# Minibinder substitutions against a DUF4286 protein

The target was a DUF4286 domain-containing protein from Bacteroidota.

Target sequence: MVIYNVTTHVESSIEDSWLNWMKEKHLPEMLATKKFKAARIFKIISENDKGGVSYATQYHCDNRNSLEQYLNDFAVKLREDAVNKFGDRILSFRTELELIVQQP

Starting binder: NNIIKVWMNIYGTNSDPVIKLVKKSLKKLAEDGVEVEVNLNPKELNQDKRYFIVRLLYALKDVIKQHGFPKAADKLYKGIKEIEELIEELQ

Structure prediction before any mutation:
Amino acid sequence: MVIYNVTTHVESSIEDSWLNWMKEKHLPEMLATKKFKAARIFKIISENDKGGVSYATQYHCDNRNSLEQYLNDFAVKLREDAVNKFGDRILSFRTELELIVQQP
Amino acid sequence: NNIIKVWMNIYGTNSDPVIKLVKKSLKKLAEDGVEVEVNLNPKELNQDKRYFIVRLLYALKDVIKQHGFPKAADKLYKGIKEIEELIEELQ
Repeated sequence: MVIYNVTTHVESSIEDSWLNWMKEKHLPEMLATKKFKAARIFKIISENDKGGVSYATQYHCDNRNSLEQYLNDFAVKLREDAVNKFGDRILSFRTELELIVQQP
Repeated sequence: NNIIKVWMNIYGTNSDPVIKLVKKSLKKLAEDGVEVEVNLNPKELNQDKRYFIVRLLYALKDVIKQHGFPKAADKLYKGIKEIEELIEELQ
């Protein structure tokens, strides 16, 4: 199992709008690609919040091939939707995680 | 050694001295197993937007520390402090 993790830093002024857009439009569209089995959004808890708020959105893939198909076939368009909606009021970075061990 | 790849999306121009320092600071992390590729969307930045990038860098520092790259996290923290000083000098 591979997790496609997107960390997004969001201006405080548009936080509620961004969360609503994620829940009602973007996450459903990501799942509709059929490349992810699940998605979860976490608010990142930080002691030194100096403005903005950071979130981790985790997309669960069965394997790397599913993630590569998403990146090749869908990612450009779906990332453009975020840019068109929020512009430079969100910034992001992405990491990929592989499940090595799971206990219960 | 473990390696983590990071793909980062930010705004700015290659001629912006803050962006140059951000890229330099991120490039240094490769020595400690953190490889960062930066996608830069062209836009002229004001000081508020430069500090907005600094907030993303603090988030990255915390993530790479959590993933077991404490040397890279310390190096990034020092880079962030240099970036904050540069932004302040440009005011």

All structures and binding effects described here were computed, and none was tested experimentally.

## The second helix and a nearby loop

The first mutant changed binder Lys49 to Arg and Leu56 to Met. Predicted binding was unchanged, so the starting binder remained the reference, the best design so far. Arg49 kept the salt bridge to target Glu11 but not to Asp88, while Met56 still packed against target His9, Leu91 and Phe93. Conserving charge and hydrophobicity probably made the pair tolerable.

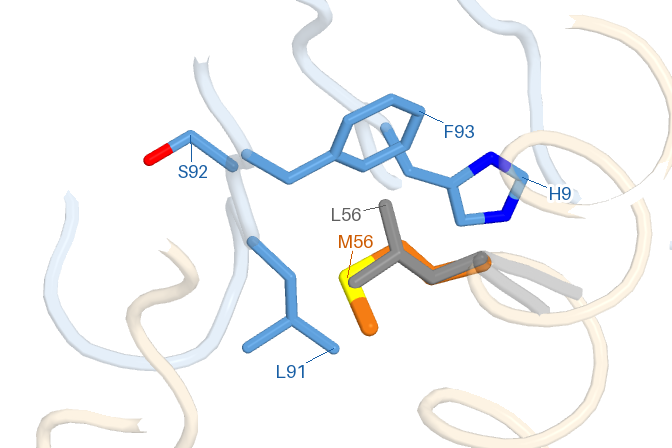
Leu56 to Met beside target His9, Leu91, Ser92 and Phe93, with the old side chain gray, the new one orange and target residues blue. Throughout, dashed lines are the polar contacts of just the one model drawn; some don't hold up in repeat predictions, and the text doesn't count them.

Changing Lys43 to Arg and Arg55 to Met also left predicted binding unchanged. In the loop, Arg43 preserved the salt bridge to target Asp88. Met55 lost a hydrogen bond to the backbone of target Lys50, but still lay against Lys50 and His9 and now reached Asn48.

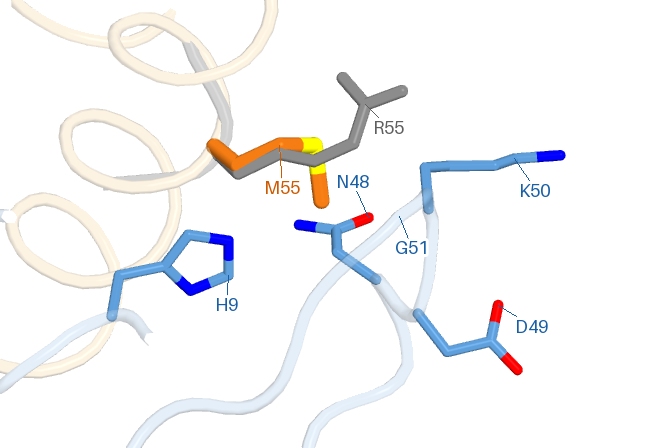
Arg55 to Met beside target His9, Asn48 and Lys50.

Leu56 to Trp reduced predicted binding. Tryptophan kept leucine's packing partners and added a hydrogen bond to the backbone of target Leu91. However, binder Asn9 and Lys49 lost their hydrogen bonds to the backbones of target Ser92 and Asp88, respectively, suggesting that the bulky ring disturbed the surrounding fit.

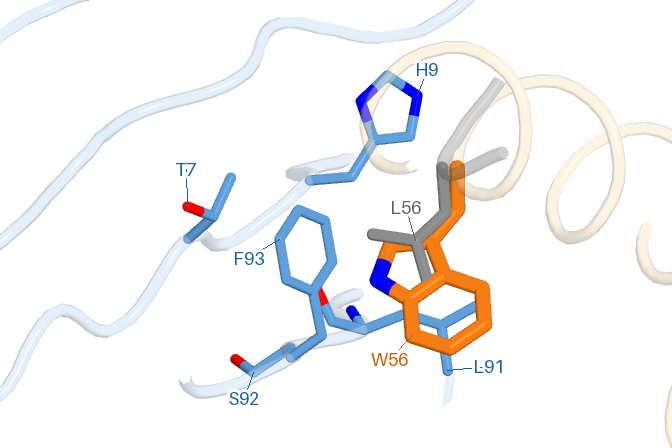
Leu56 to Trp beside target His9, Leu91, Ser92 and Phe93.

## The paired strands

With Met8 to Lys, predicted binding was greatly reduced. Methionine had packed against target Phe93, and the mutant could not be placed reliably on the target. The cost of burying a charge in a hydrophobic contact is a likely cause.

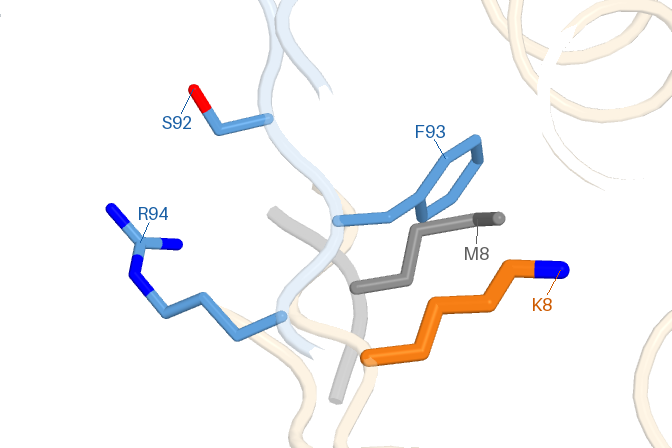
Met8 to Lys beside target Ser92, Phe93 and Arg94.

Asn9 to Tyr improved predicted binding, and this mutant became the reference. The backbone hydrogen bond to target Ser92 remained, while tyrosine added packing against target Arg79 and Arg94 and a hydrogen bond to Arg94. Binder Ile10 also gained contact with target Leu91, although binder Val6 lost touch with target Thr95. Aromatic rings often lie well against arginine, but the gain could also have come from a better seating of the strand.

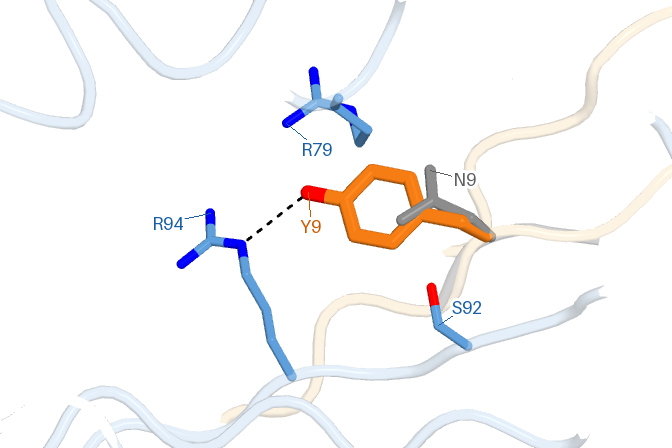
Asn9 to Tyr beside target Arg79, Ser92 and Arg94.

## The helix face and its neighboring strand

Predicted binding was reduced by Lys49 to Gln. Glutamine formed a hydrogen bond with target Asp88, but could not replace lysine's salt bridges to that residue and Glu11. Together with the earlier tolerance of arginine, this suggested that the acidic patch favors a positive partner.

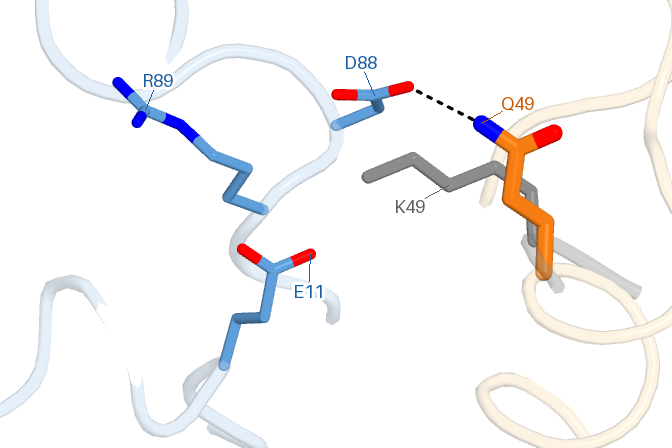
Lys49 to Gln beside target Glu11, Asp88 and Arg89.

Ala59 to Pro sharply reduced predicted binding. Alanine had only grazed target Thr7, Ser54 and Phe93, yet the mutant yielded no trustworthy model of the complex. Proline lacks the backbone NH that a helix uses for hydrogen bonding, so it probably distorted the binder's second helix.

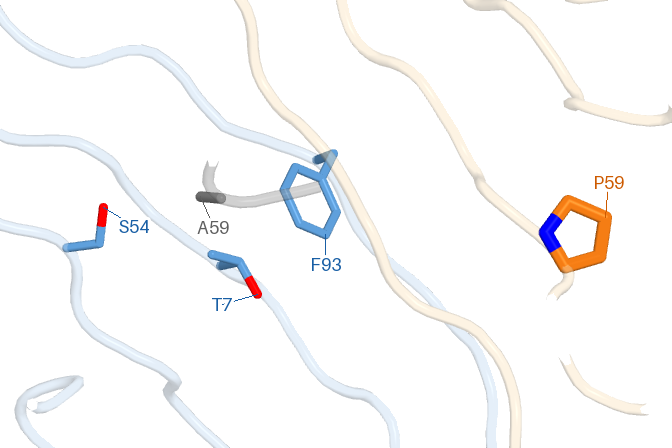
Ala59 to Pro, overlaid on the earlier design's pose, beside target Thr7, Ser54 and Phe93.

The next mutant, Ile10 to Trp, had much reduced predicted binding. Isoleucine had rested against target Leu91 from the binder's first strand, whereas the tryptophan mutant's placement was uncertain. The larger ring may not have fitted there.

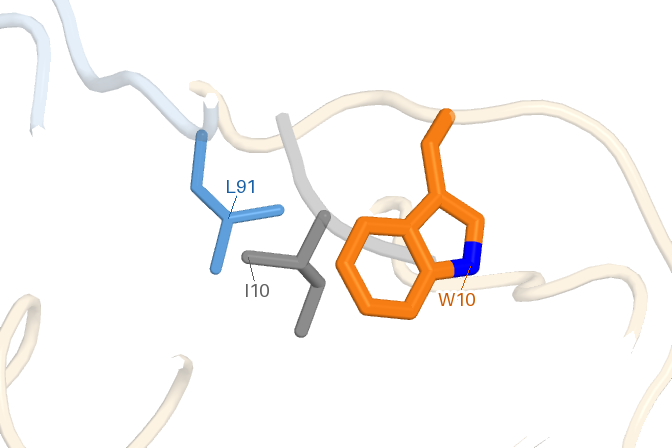
Ile10 to Trp, overlaid on the earlier design's pose, beside target Leu91.

Combining Val6 to Gly with Phe52 to His greatly reduced predicted binding. Glycine gave up nearly all of valine's contact with target Phe93. Binder Phe52 had covered target His9 through Glu11 and Arg89 through Leu91, whereas histidine lay against target Asp88 and hydrogen-bonded to it and Glu11. The new polar contacts apparently could not repay the lost packing, though neither substitution could be blamed alone.

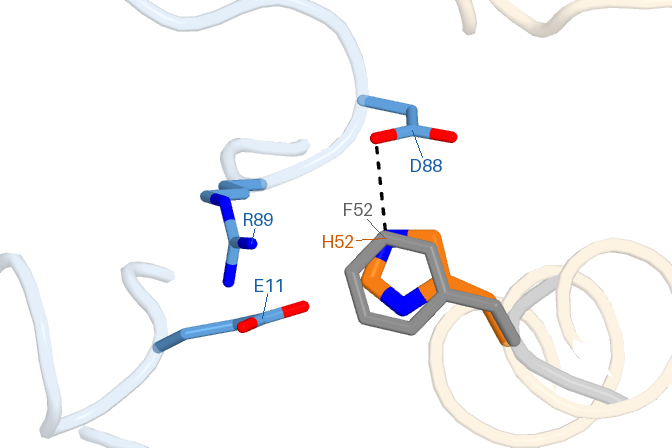
Phe52 to His, with the old binder overlaid on the new pose, beside target Glu11, Asp88 and Arg89.

Predicted binding was also strongly reduced by Phe52 to Glu with Leu56 to Ile. Glutamate hydrogen-bonded to target His9, but lost the ring's broad packing and brought a negative charge near target Glu11. Ile56 kept most of leucine's partners, while binder Ile53 lost contact with target Leu91. Position 52 looked the likelier cause, although isoleucine also suits a helix less well than leucine.

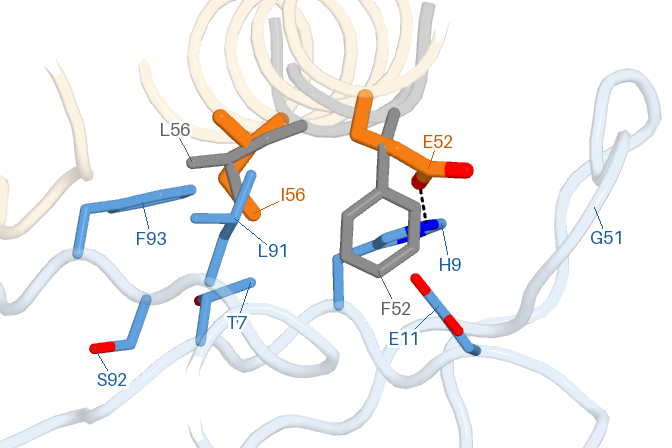
Phe52 to Glu and Leu56 to Ile beside target His9, Glu11, Leu91 and Phe93.

When Met8 to Leu was paired with Lys49 to Asn, predicted binding was greatly reduced. Leucine still packed against target Phe93, but the short, neutral asparagine lost the salt bridges to target Glu11 and Asp88 and scarcely reached the latter. This fitted a preference for positive charge at position 49, without excluding a cost from leucine's branched shape.

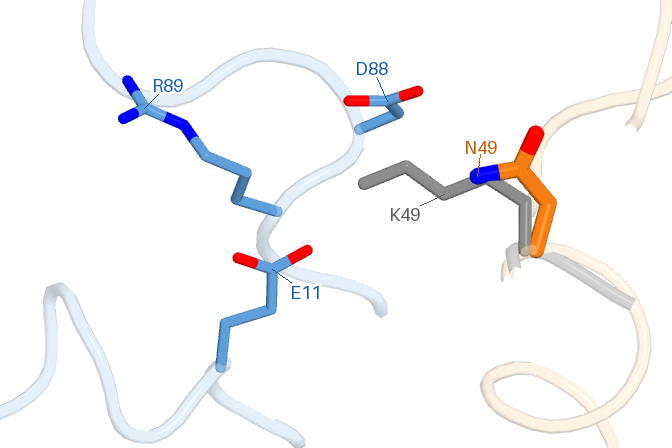
Lys49 to Asn beside target Glu11, Asp88 and Arg89.

Val63 to His greatly improved predicted binding and joined Tyr9 in the reference. Valine had packed only against target Phe93. Histidine kept that contact, extended to target Asn5 and Thr95, and hydrogen-bonded to Thr95, which binder Val6 also touched again. A polar ring probably suited this boundary between aromatic and polar surface because it could both pack and hydrogen-bond.

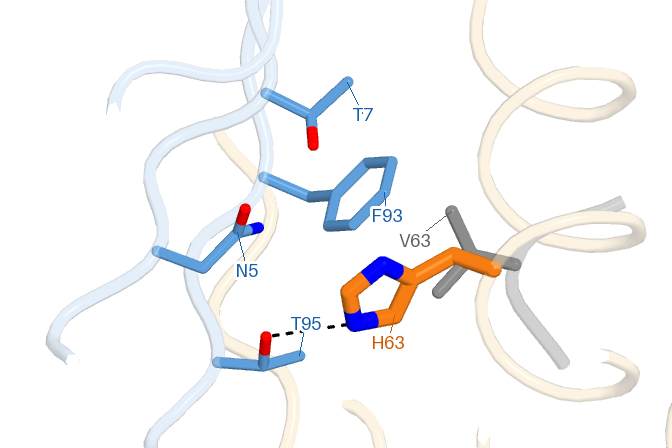
Val63 to His beside target Asn5, Thr7, Phe93 and Thr95.

## Side chains along the first strand

Tyr11 to Phe left predicted binding unchanged and was not retained. Removing the hydroxyl cost a hydrogen bond to the backbone of target Gly87, but the ring still packed against target Gly87, Asp88 and Leu91. Elsewhere, binder Arg55 gained a hydrogen bond to the backbone of target Lys50.

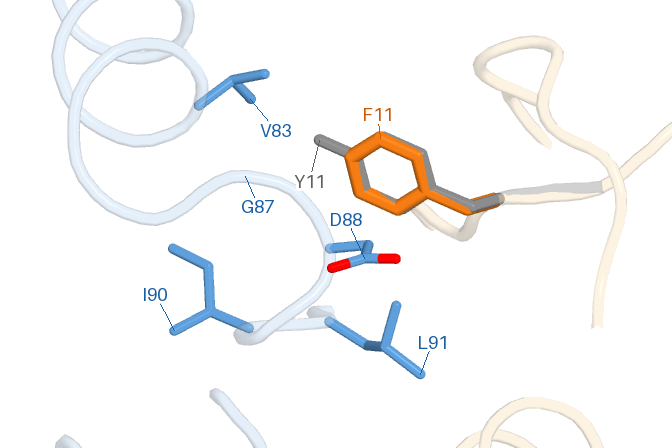
Tyr11 to Phe beside target Gly87, Asp88 and Leu91.

After Tyr9 to Gln, predicted binding was essentially unchanged, and the reference kept tyrosine. Glutamine preserved the backbone bond to target Ser92 but lost the packing against target Arg79 and Arg94. The ring thus seemed dispensable in this background, and the contacts did not fully explain its earlier advantage over asparagine.

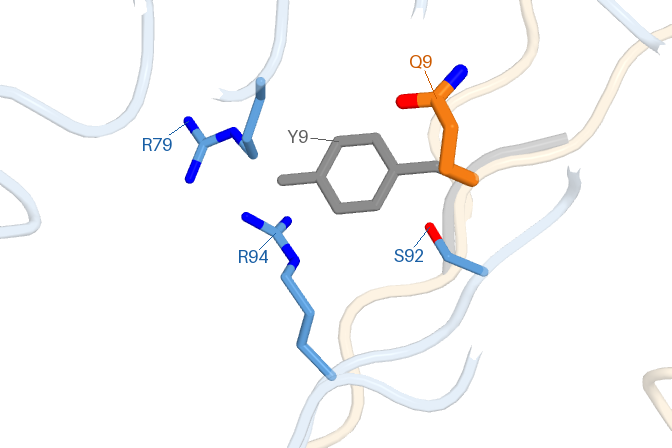
Tyr9 to Gln beside target Arg79, Ser92 and Arg94.

## The edges of the interface

Together, Ile4 to Met and Arg55 to Gly improved predicted binding, and both entered the reference. Methionine packed against target Thr95 as isoleucine had. Arginine had lain against target His9, Lys50 and Gly51, a region that glycine only brushed. Target Lys50 now gained packing from binder Val54 and a salt bridge from binder Glu84. Removing a bulky positive side chain may have let this target loop settle closer, but neither substitution was tried alone.

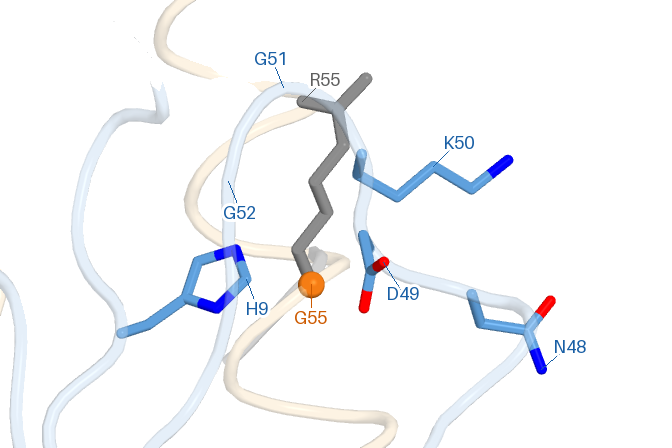
Arg55 to Gly beside target His9, Asn48, Asp49, Lys50 and Gly51.

Tyr11 to Phe, repeated on this reference, again left predicted binding unchanged and was not kept. The ring held its packing while the hydrogen bond to target Gly87 disappeared, further suggesting that the hydroxyl contributed little.

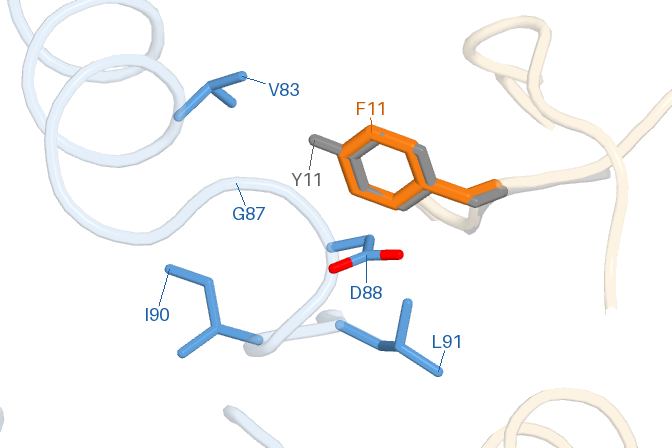
Tyr11 to Phe beside target Val83, Gly87, Asp88, Ile90 and Leu91.

With Tyr51 to Arg, predicted binding was unchanged, and so was the reference. Both side chains made only glancing contact with target Lys50, which probably explains why such different chemistry mattered so little.

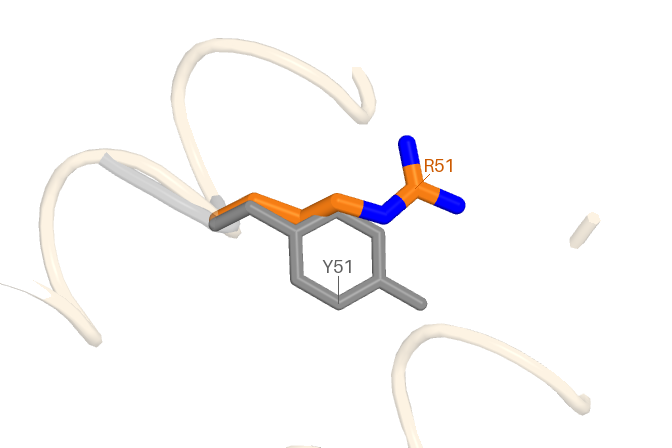
Tyr51 to Arg, with no target residue near enough to be drawn.

## The whole interface

The best design carried Ile4 to Met, Asn9 to Tyr, Arg55 to Gly and Val63 to His. Its predicted binding was greatly improved over the start, and its interface was modeled with confidence.

Final binder: NNIMKVWMYIYGTNSDPVIKLVKKSLKKLAEDGVEVEVNLNPKELNQDKRYFIVGLLYALKDHIKQHGFPKAADKLYKGIKEIEELIEELQ

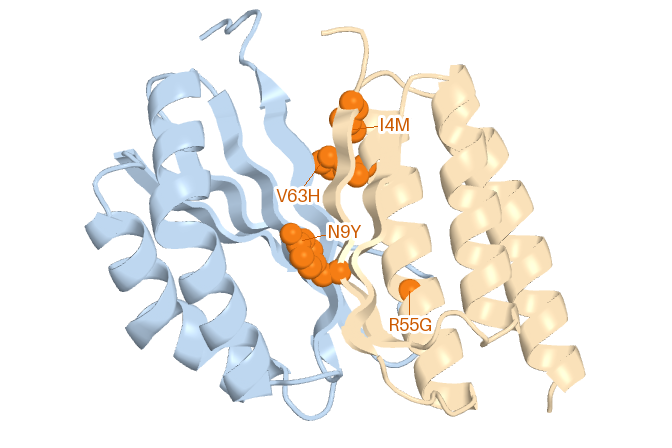
The final complex, with the target pale blue, the binder pale orange and side chains that differ from the start as orange spheres.

The predictions favored a binder strand whose backbone paired with target Ser92 and Arg94, beside a helix covering target His9, Leu91 and Phe93. Well-fitted hydrophobic side chains appeared to carry this core, notably binder Met8, Ile10, Phe52 and Leu56. Around it, the models preferred a positive residue at binder position 49, facing target Glu11 and Asp88, and histidine at binder position 63, reaching target Thr95. Glycine at binder position 55, near the target's Lys50 loop, was favored in combination with binder Met4.

The binder had more freedom at position 9 (tyrosine or glutamine), position 11 (tyrosine or phenylalanine) and position 51 (tyrosine or arginine). The predictions argued against lysine at position 8, tryptophan at 10 or 56, a neutral residue at 49 and proline at 59. They also disfavored polar replacements for Phe52, although that evidence came only from double mutants.